We started from a 125-residue nanobody set against an HD-GYP domain-containing protein from Rhizobium radiobacter. Residues are numbered sequentially along each chain shown, not by an antibody numbering scheme.

The target, which may be one domain of the protein: MSGDQISLPVRIASICDVYDALTSKRPYKKAWALADAEKFMSQQEGQFDRPLLRQFFHSLNLRDHPSQ

The starting nanobody: QVQLVETGGGLVQTGGSLRLSCKASGRIDDDWVMGWFRQAPGKERDFVAKIILILDLLTYADSVKGRFTISRDNASNMVYLLMNNLKPEDTAVYYCAATELNVGPLRYPSEYDYWGQGTQVTVSS

Modelled complex:
């Protein structure tokens, strides 16, 4: 791994950290719903690995909306 | 209410550097976004950089990546834009802007509720 490349575990942790920050309870503020967090994070061009972001939310949506 | 005041603009030669400062007065929660926009003569206000405070997430326009750095100092309620390797194309009035964090790209002037009066940056050949 080159010194300038961001590793897969770091890219995954970045997505998890931002999602957790948006969806956690905060004083005097409502936690964001999954759909709003997904929309917001997808709108941040150049911030997140897009295939990883899609897979992350796909997995979360499957847990909340199992195949029927 | 939030008031924003920019300082640090001026005249600089191509290849030079400037640091802009934005002092926010009023209540800025961690749930806020602060950013820099610029308006060249005859053009609309264009996105330069933003910081989402609670996420410490920094975003730059492609045209300034690698040359400009946005940062903040929570103790002094200040946001900075360090501009290195300046080019004549960077000549513009630079505006500090702020808004509460909400869904959106946060790259458009219409998304920001509060604005400073601007500071002129002129880059000579």
């Amino acid at each position: 791994m080159s010194g300038d490349q961001i590793s897969l575990p770091v890219r995954i942790a970045s997505i998890c950290d931002v999602y957790d920050a948006l969806t956690s309870k905060r004083p005097y503020k409502k936690a964001w719903a999954l759909a709003d967090a997904e929309k917001f994070m997808s709108q941040q061009e150049g911030q997140f690995d897009r295939p990883l972001l899609r897979q992350f939310f796909h997995s979360l949506n499957l847990r909340d909306h199992p195949s029927q | 209410q939030v008031q924003l005041v920019e300082t640090g603009g001026g005249l600089v030669q191509t290849g030079g550097s400037l640091r802009l400062s934005c002092k926010a007065s009023g209540r800025i929660d961690d749930d806020w976004v602060m950013g820099w926009f610029r308006q060249a003569p005859g053009k609309e206000r264009d996105f330069v950089a933003k910081i989402i405070l609670i996420l410490d997430l920094l975003t730059y326009a492609d045209s300034v990546k690698g040359r400009f750095t946005i940062s903040r100092d929570n103790a002094s309620n200040m946001v900075y834009l360090l501009m290195n390797n300046l080019k004549p194309e960077d000549t513009a009035v630079y505006y500090c802007a702020a808004t509460e964090l909400n869904v959106g790209p946060l790259r458009y002037p219409s998304e920001y509720d509060y604005w400073g009066q601007g500071t002129q940056v002129t880059v000579s050949s």

All three binding loops reached the target. From CDR3, Leu101 lay against the target's Trp32 and Phe40, Val103 touched those rings along with Asp36 and Lys39, and Leu106 also leaned on Phe40. The backbone of Gly104 hydrogen-bonded to the target's Gln43 and Gln44, with Pro105 resting on Gln43.

From CDR2, Ile52, Ile54, Leu55 and Leu57 met the target's Phe40, Arg26, Val18 and Gln47, respectively, while Lys50 hydrogen-bonded to Gln44 and Thr59 to Gln47. In CDR1, Asp31 formed a salt bridge with the target's Arg26 and touched its Lys29.

Every structure and binding effect here was computed, and only experiments could confirm them. Each round mutated the best design so far, which we call the reference, and was compared with it.

## Round 1: Lys50 and Leu101

With K50H/L101W, computed binding went down sharply. In the reference, the binder's Lys50 hydrogen-bonded to the target's Gln44, and Leu101 sat against Trp32 and Phe40. The variant could not be placed on the target with confidence, so we had no new contacts to read. Histidine has less reach than lysine and tryptophan is much bulkier than leucine, so either could have spoiled the fit.

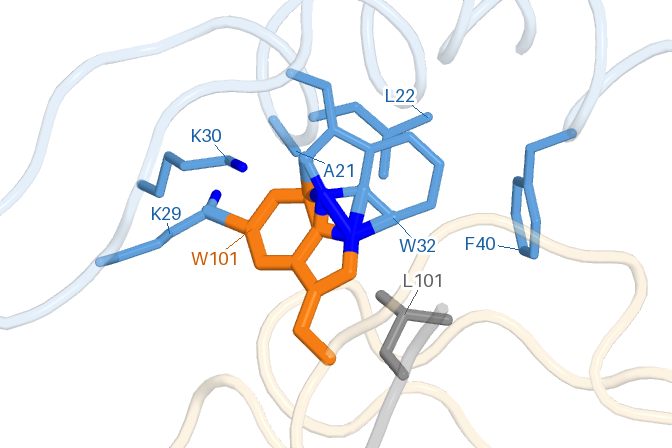
L101W near the target's Leu22, Trp32 and Phe40, with the old side chain in gray, the new one in orange and target residues in blue. Here and below, any dashes link polar atoms that lie close in one sampled model; the text counts only contacts that most of the models share.

## Round 2: Leu101

L101D on its own ranked far worse and yielded no reliable pose. Aspartate is close to leucine in size, but it offered a charged carboxylate where the target's Trp32 and Phe40 had met hydrocarbon. Taking a charge out of water is costly without a partner to satisfy it, so we inferred that this position needed a nonpolar side chain.

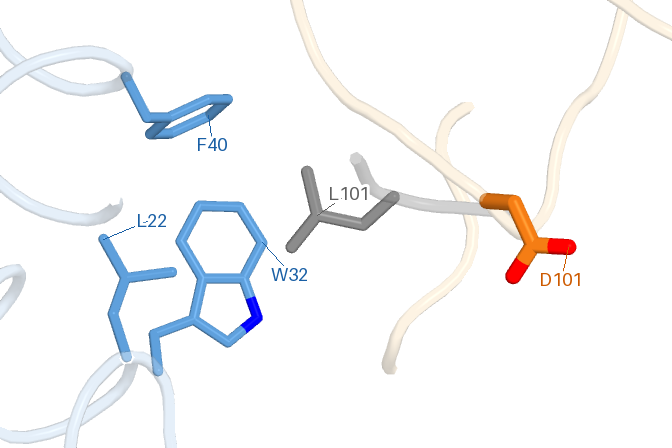
L101D laid onto the earlier design's pose, beside the target's Leu22, Trp32 and Phe40.

## Round 3: Leu58

Predicted affinity was lower for L58E. The binder's Leu58 had only grazed the target's Gln47, yet with glutamate there the model no longer settled on a pose. So faint a contact did not explain the loss. The leucine may have helped to support CDR2 itself.

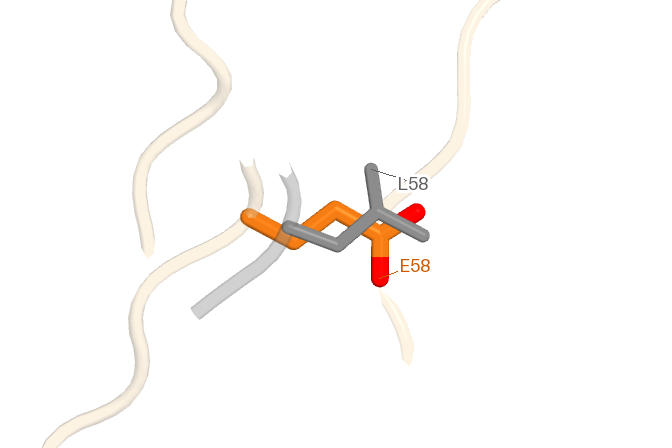
L58E, with no target residue close enough to be drawn.

## Round 4: Asp31 and Asn102

D31T/N102G made predicted binding much weaker, and the placement of the nanobody became uncertain. The binder's Asp31 had paired with the target's Arg26 and touched Lys29, whereas Asn102 only skimmed Trp32 and Phe40. Neutral threonine cannot form a salt bridge, which made it a natural suspect, but glycine could also have loosened CDR3. This round did not separate the two.

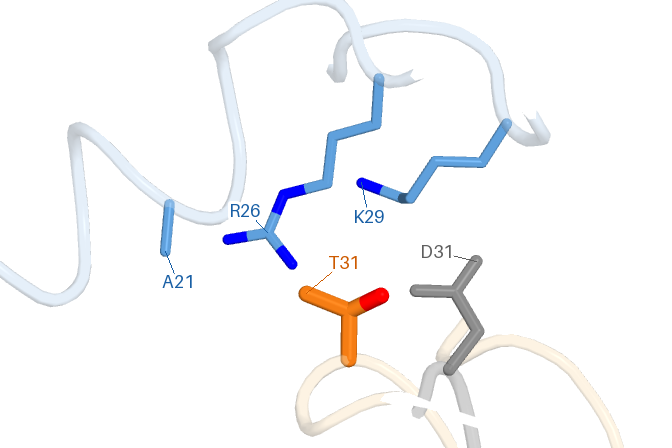
D31T beside the target's Ala21, Arg26 and Lys29.

## Round 5: Asn102 and Arg107

The pair N102D/R107P ranked far worse. Both binder residues had been marginal to the interface, Asn102 near the target's Trp32 and Phe40, and Arg107 near Glu45. With no trustworthy pose, we could only reason from chemistry. The mutations made CDR3 more negative close to an acidic target residue, and proline restricted a backbone that may have needed a different shape.

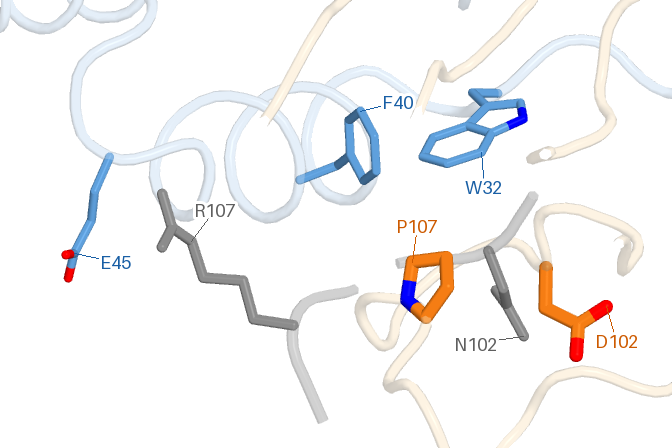
N102D/R107P with the target's Trp32, Phe40 and Glu45.

## Round 6: Asp31

Computed binding went down with D31M, which also left the pose unresolved. Methionine can lie along the hydrocarbon stems of the target's Arg26 and Lys29, but it cannot answer their positive charges as the binder's aspartate did. This mutation came alone and agreed with round 4, suggesting that an acid suited position 31. The starting design remained the reference.

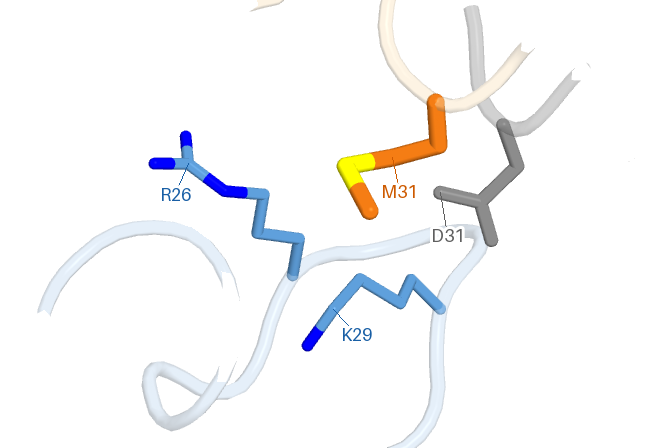
D31M next to the target's Arg26 and Lys29.

## Round 7: Ile54

I54L ranked better. The binder's Ile54 had rested on the target's Arg26, and leucine kept that contact while also reaching Ala21. The two side chains have the same atoms, but leucine branches one carbon farther from the backbone. That shape probably fitted the nonpolar surface of the alanine and the arginine stem more closely. This variant became the reference.

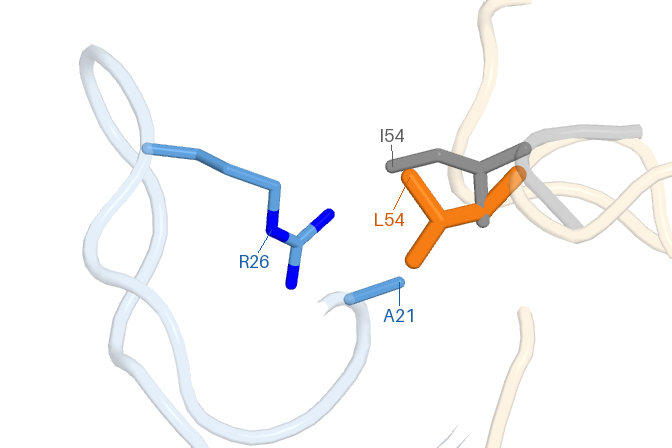
I54L with the target's Ala21 and Arg26.

## Round 8: Leu57 and Pro105

For L57E/P105S, predicted affinity was much lower. In the reference, the binder's Leu57 lay against the target's Gln47, and Pro105 only lightly touched Gln43 and Gln44. The variant had no dependable pose. Glutamate put a charge in place of a nonpolar contact, and serine removed proline's restraint on CDR3, either of which might have been responsible.

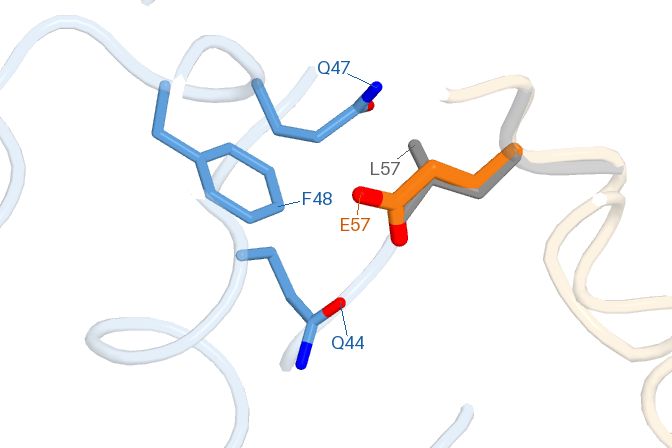
L57E laid onto the earlier design's pose, near the target's Gln44, Gln47 and Phe48.

## Round 9: Leu57 and Pro105 again

Predicted binding was far weaker with L57Y/P105L, and again the nanobody could not be confidently positioned. These replacements were larger and uncharged, so added charge could not explain both rounds. Perhaps leucine's particular shape suited the target's Gln47, or perhaps the binder's loop missed its proline. The paired mutations left both readings open.

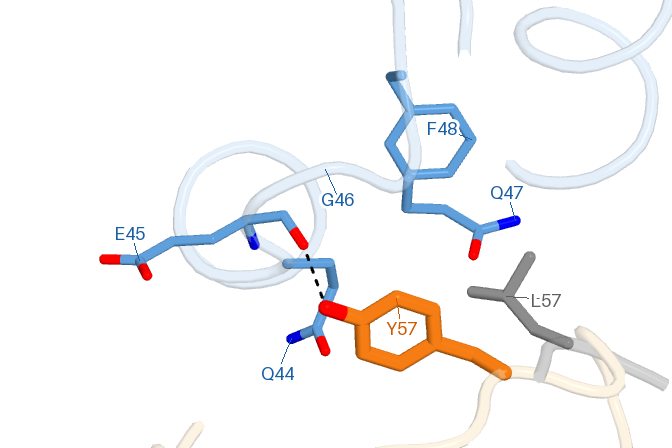
L57Y beside the target's Gln44, Glu45, Gln47 and Phe48.

## Round 10: Asn102 and Pro105

N102W/P105N ranked about the same as the reference. Despite its size, the binder's Trp102 only brushed the target's Trp32 and Phe40, just as asparagine had. Asn105 gained a hydrogen bond to the backbone of the target's Gln43, while the binder's Gly104 lost its backbone bond to that residue, so the changes may have cancelled. Proline was evidently not indispensable at 105, which shifted some suspicion for the previous two rounds toward position 57. We kept the reference.

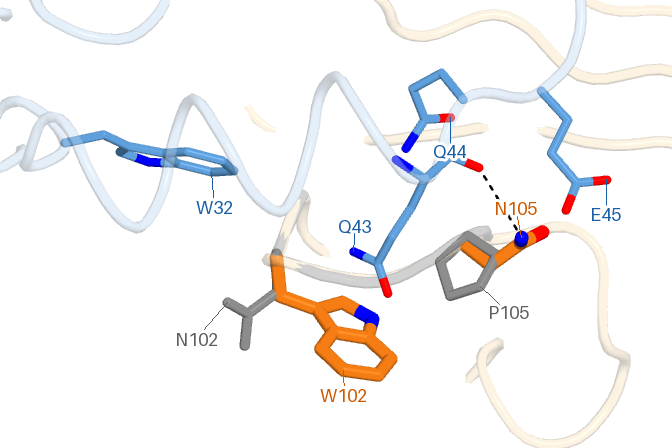
N102W/P105N with the target's Trp32, Gln43, Gln44 and Glu45.

## Round 11: Asn102 and Gly104

Computed binding went up with N102G/G104S. Locally, little changed: Gly102 stayed at the fringe of the target's Trp32 and Phe40, and Ser104 kept the backbone hydrogen bonds to Gln43 and Gln44. Over in CDR2, Leu55 gained a contact with the target's Ala21, and Ile52 lost its contact with Phe40.

Moving a flexible glycine along the loop may have let the nanobody settle differently, though the contacts did not clearly explain the gain and neither mutation could take the credit alone. Both were carried forward. Since N102G was acceptable here, D31T looked the likelier cause of the drop in round 4.

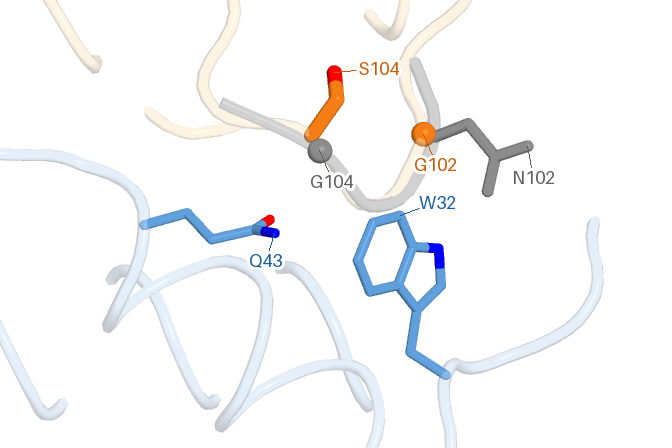
N102G/G104S near the target's Trp32 and Gln43.

## Round 12: Asp29 and Asp30

D29Q/D30E lowered predicted affinity. The binder's Asp29 had formed a salt bridge with the target's Lys29, and glutamine lay against Tyr28 instead. Position 30 had no lasting target contact with either acid.

The effects spread to other binder residues. Asp31 lost its own salt bridge to the target's Lys29 and touched Tyr28, Leu54 reached Lys29, Ile52 returned to Phe40, and Leu55 left Ala21. The new packing apparently did not make up for what was lost, but we could not assign the decline to one mutation.

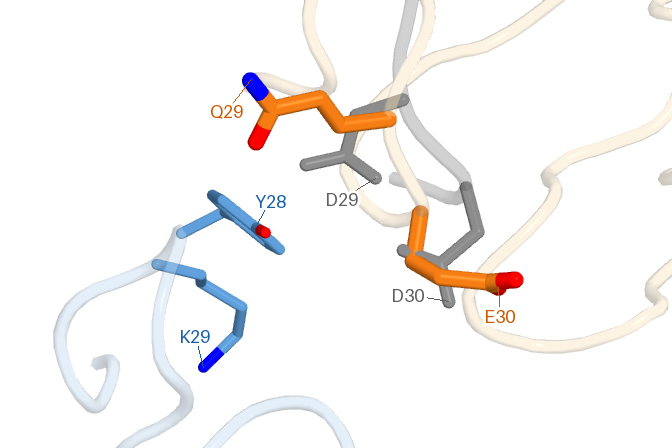
D29Q/D30E beside the target's Tyr28 and Lys29.

## Round 13: Leu55 and Leu101

L55F/L101F ranked far worse. The binder's Leu55 had by now been touching the target's Val18, Ala21, Leu22 and Phe40, and phenylalanine kept all but Phe40. At 101, the new ring retained Trp32 and Phe40 and added Leu22.

Those modest differences hardly accounted for so large a fall. Both rings met the target's Leu22, so they may have crowded a surface that the smaller, more adaptable leucines fitted well. Touching much the same residues did not guarantee an equally good fit.

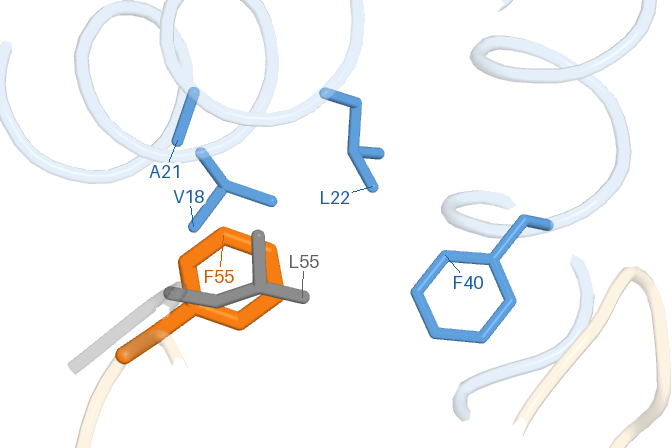
L55F against the target's Val18, Ala21, Leu22 and Phe40.

## Round 14: Asp29 and Thr59

Predicted binding was stronger with D29Q/T59D. As in round 12, the binder's Gln29 exchanged a salt bridge with the target's Lys29 for packing on Tyr28, Asp31 lost its bridge to Lys29, and Leu54 gained contact with that lysine. Asp59 gave up threonine's hydrogen bond to the target's Gln47 and only skirted Glu45 and Gln47.

With polar bonds lost, the contacts offered no clear reason for the improvement. D29Q had now appeared in both a loss and a gain, so its partner mutation seemed to matter, but it was never tested alone. The pair entered the reference.

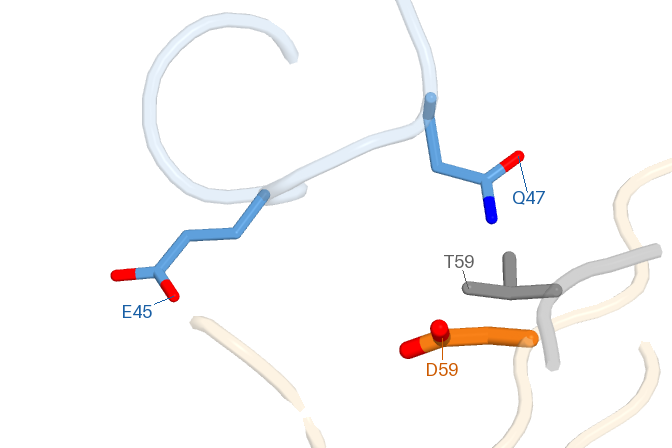
T59D near the target's Glu45 and Gln47.

## Round 15: Leu54 and Leu57

With L54P/L57Y, computed binding fell steeply and no convincing pose emerged. The binder's Leu54 had spanned the target's Ala21, Arg26 and Lys29, while Leu57 rested on Gln47. Proline lacks leucine's reach and could have bent CDR2, and tyrosine at 57 had already been part of a large loss. Either or both could have contributed.

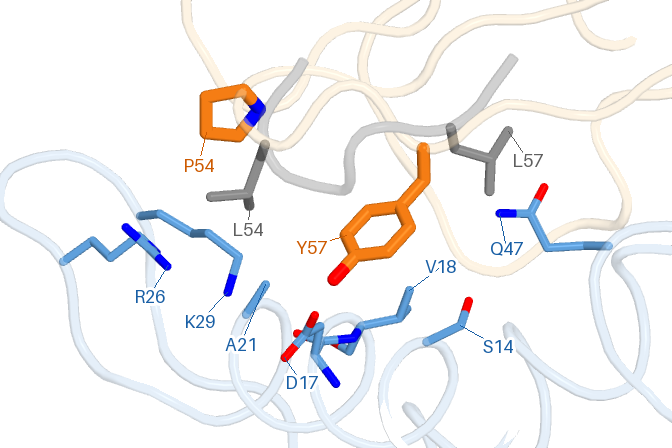
L54P/L57Y with target residues including Ala21, Arg26, Lys29 and Gln47.

## Round 16: Leu101 and Gly102

Predicted affinity was far lower for L101G/G102F, whose position on the target was also uncertain. Glycine removed the binder side chain that had lain against the target's Trp32 and Phe40. Phenylalanine next door did not make up for it, plausibly because position 102 had only ever grazed those rings, even as tryptophan. The reference stood.

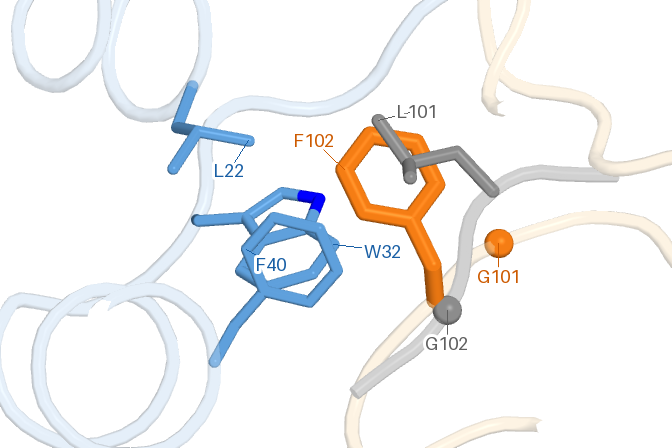
L101G/G102F with the target's Leu22, Trp32 and Phe40.

## The final design and the target's preferences

The best design was the one from round 14, carrying D29Q/I54L/T59D/N102G/G104S. It ranked far better than the start, and its predicted interface was moderately confident.

Its sequence: QVQLVETGGGLVQTGGSLRLSCKASGRIQDDWVMGWFRQAPGKERDFVAKIILLLDLLDYADSVKGRFTISRDNASNMVYLLMNNLKPEDTAVYYCAATELGVSPLRYPSEYDYWGQGTQVTVSS

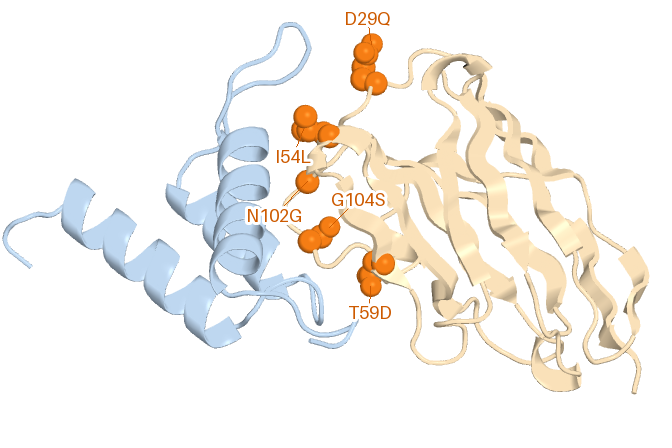
The whole final complex, with the target in pale blue, the binder in pale orange and the side chains that differ from the start as orange spheres.

The predictions favored medium-sized aliphatic side chains on the target's nonpolar surface. The binder's Leu101, Val103 and Leu106 gathered around the target's Phe40, with the first two also meeting Trp32, and Leu55 covered Val18, Leu22 and Phe40. Leucine was preferred to isoleucine at 54, against Ala21, Arg26 and Lys29.

Along the target's glutamines, the favored design kept Lys50 bonded to Gln44, the Ser104 backbone bonded to Gln43 and Gln44, and Leu57 and the Leu58 backbone against Gln47. Aspartate remained the choice at binder position 31, near the basic Arg26 and Lys29, although it ended without a salt bridge. Positions 102 and 105 allowed some variety, and Gln29 and Asp59 were supported only as a pair.

The clearest things to avoid, each tested alone, were aspartate at 101, glutamate at 58 and methionine at 31. Paired mutations also argued, less directly, against aromatic rings at 55, 57 and 101, glutamate at 57, proline at 54 and glycine at 101. Above all, the predictions favored keeping the binder's leucines fitted to this surface, without adding charge or bulk in their place.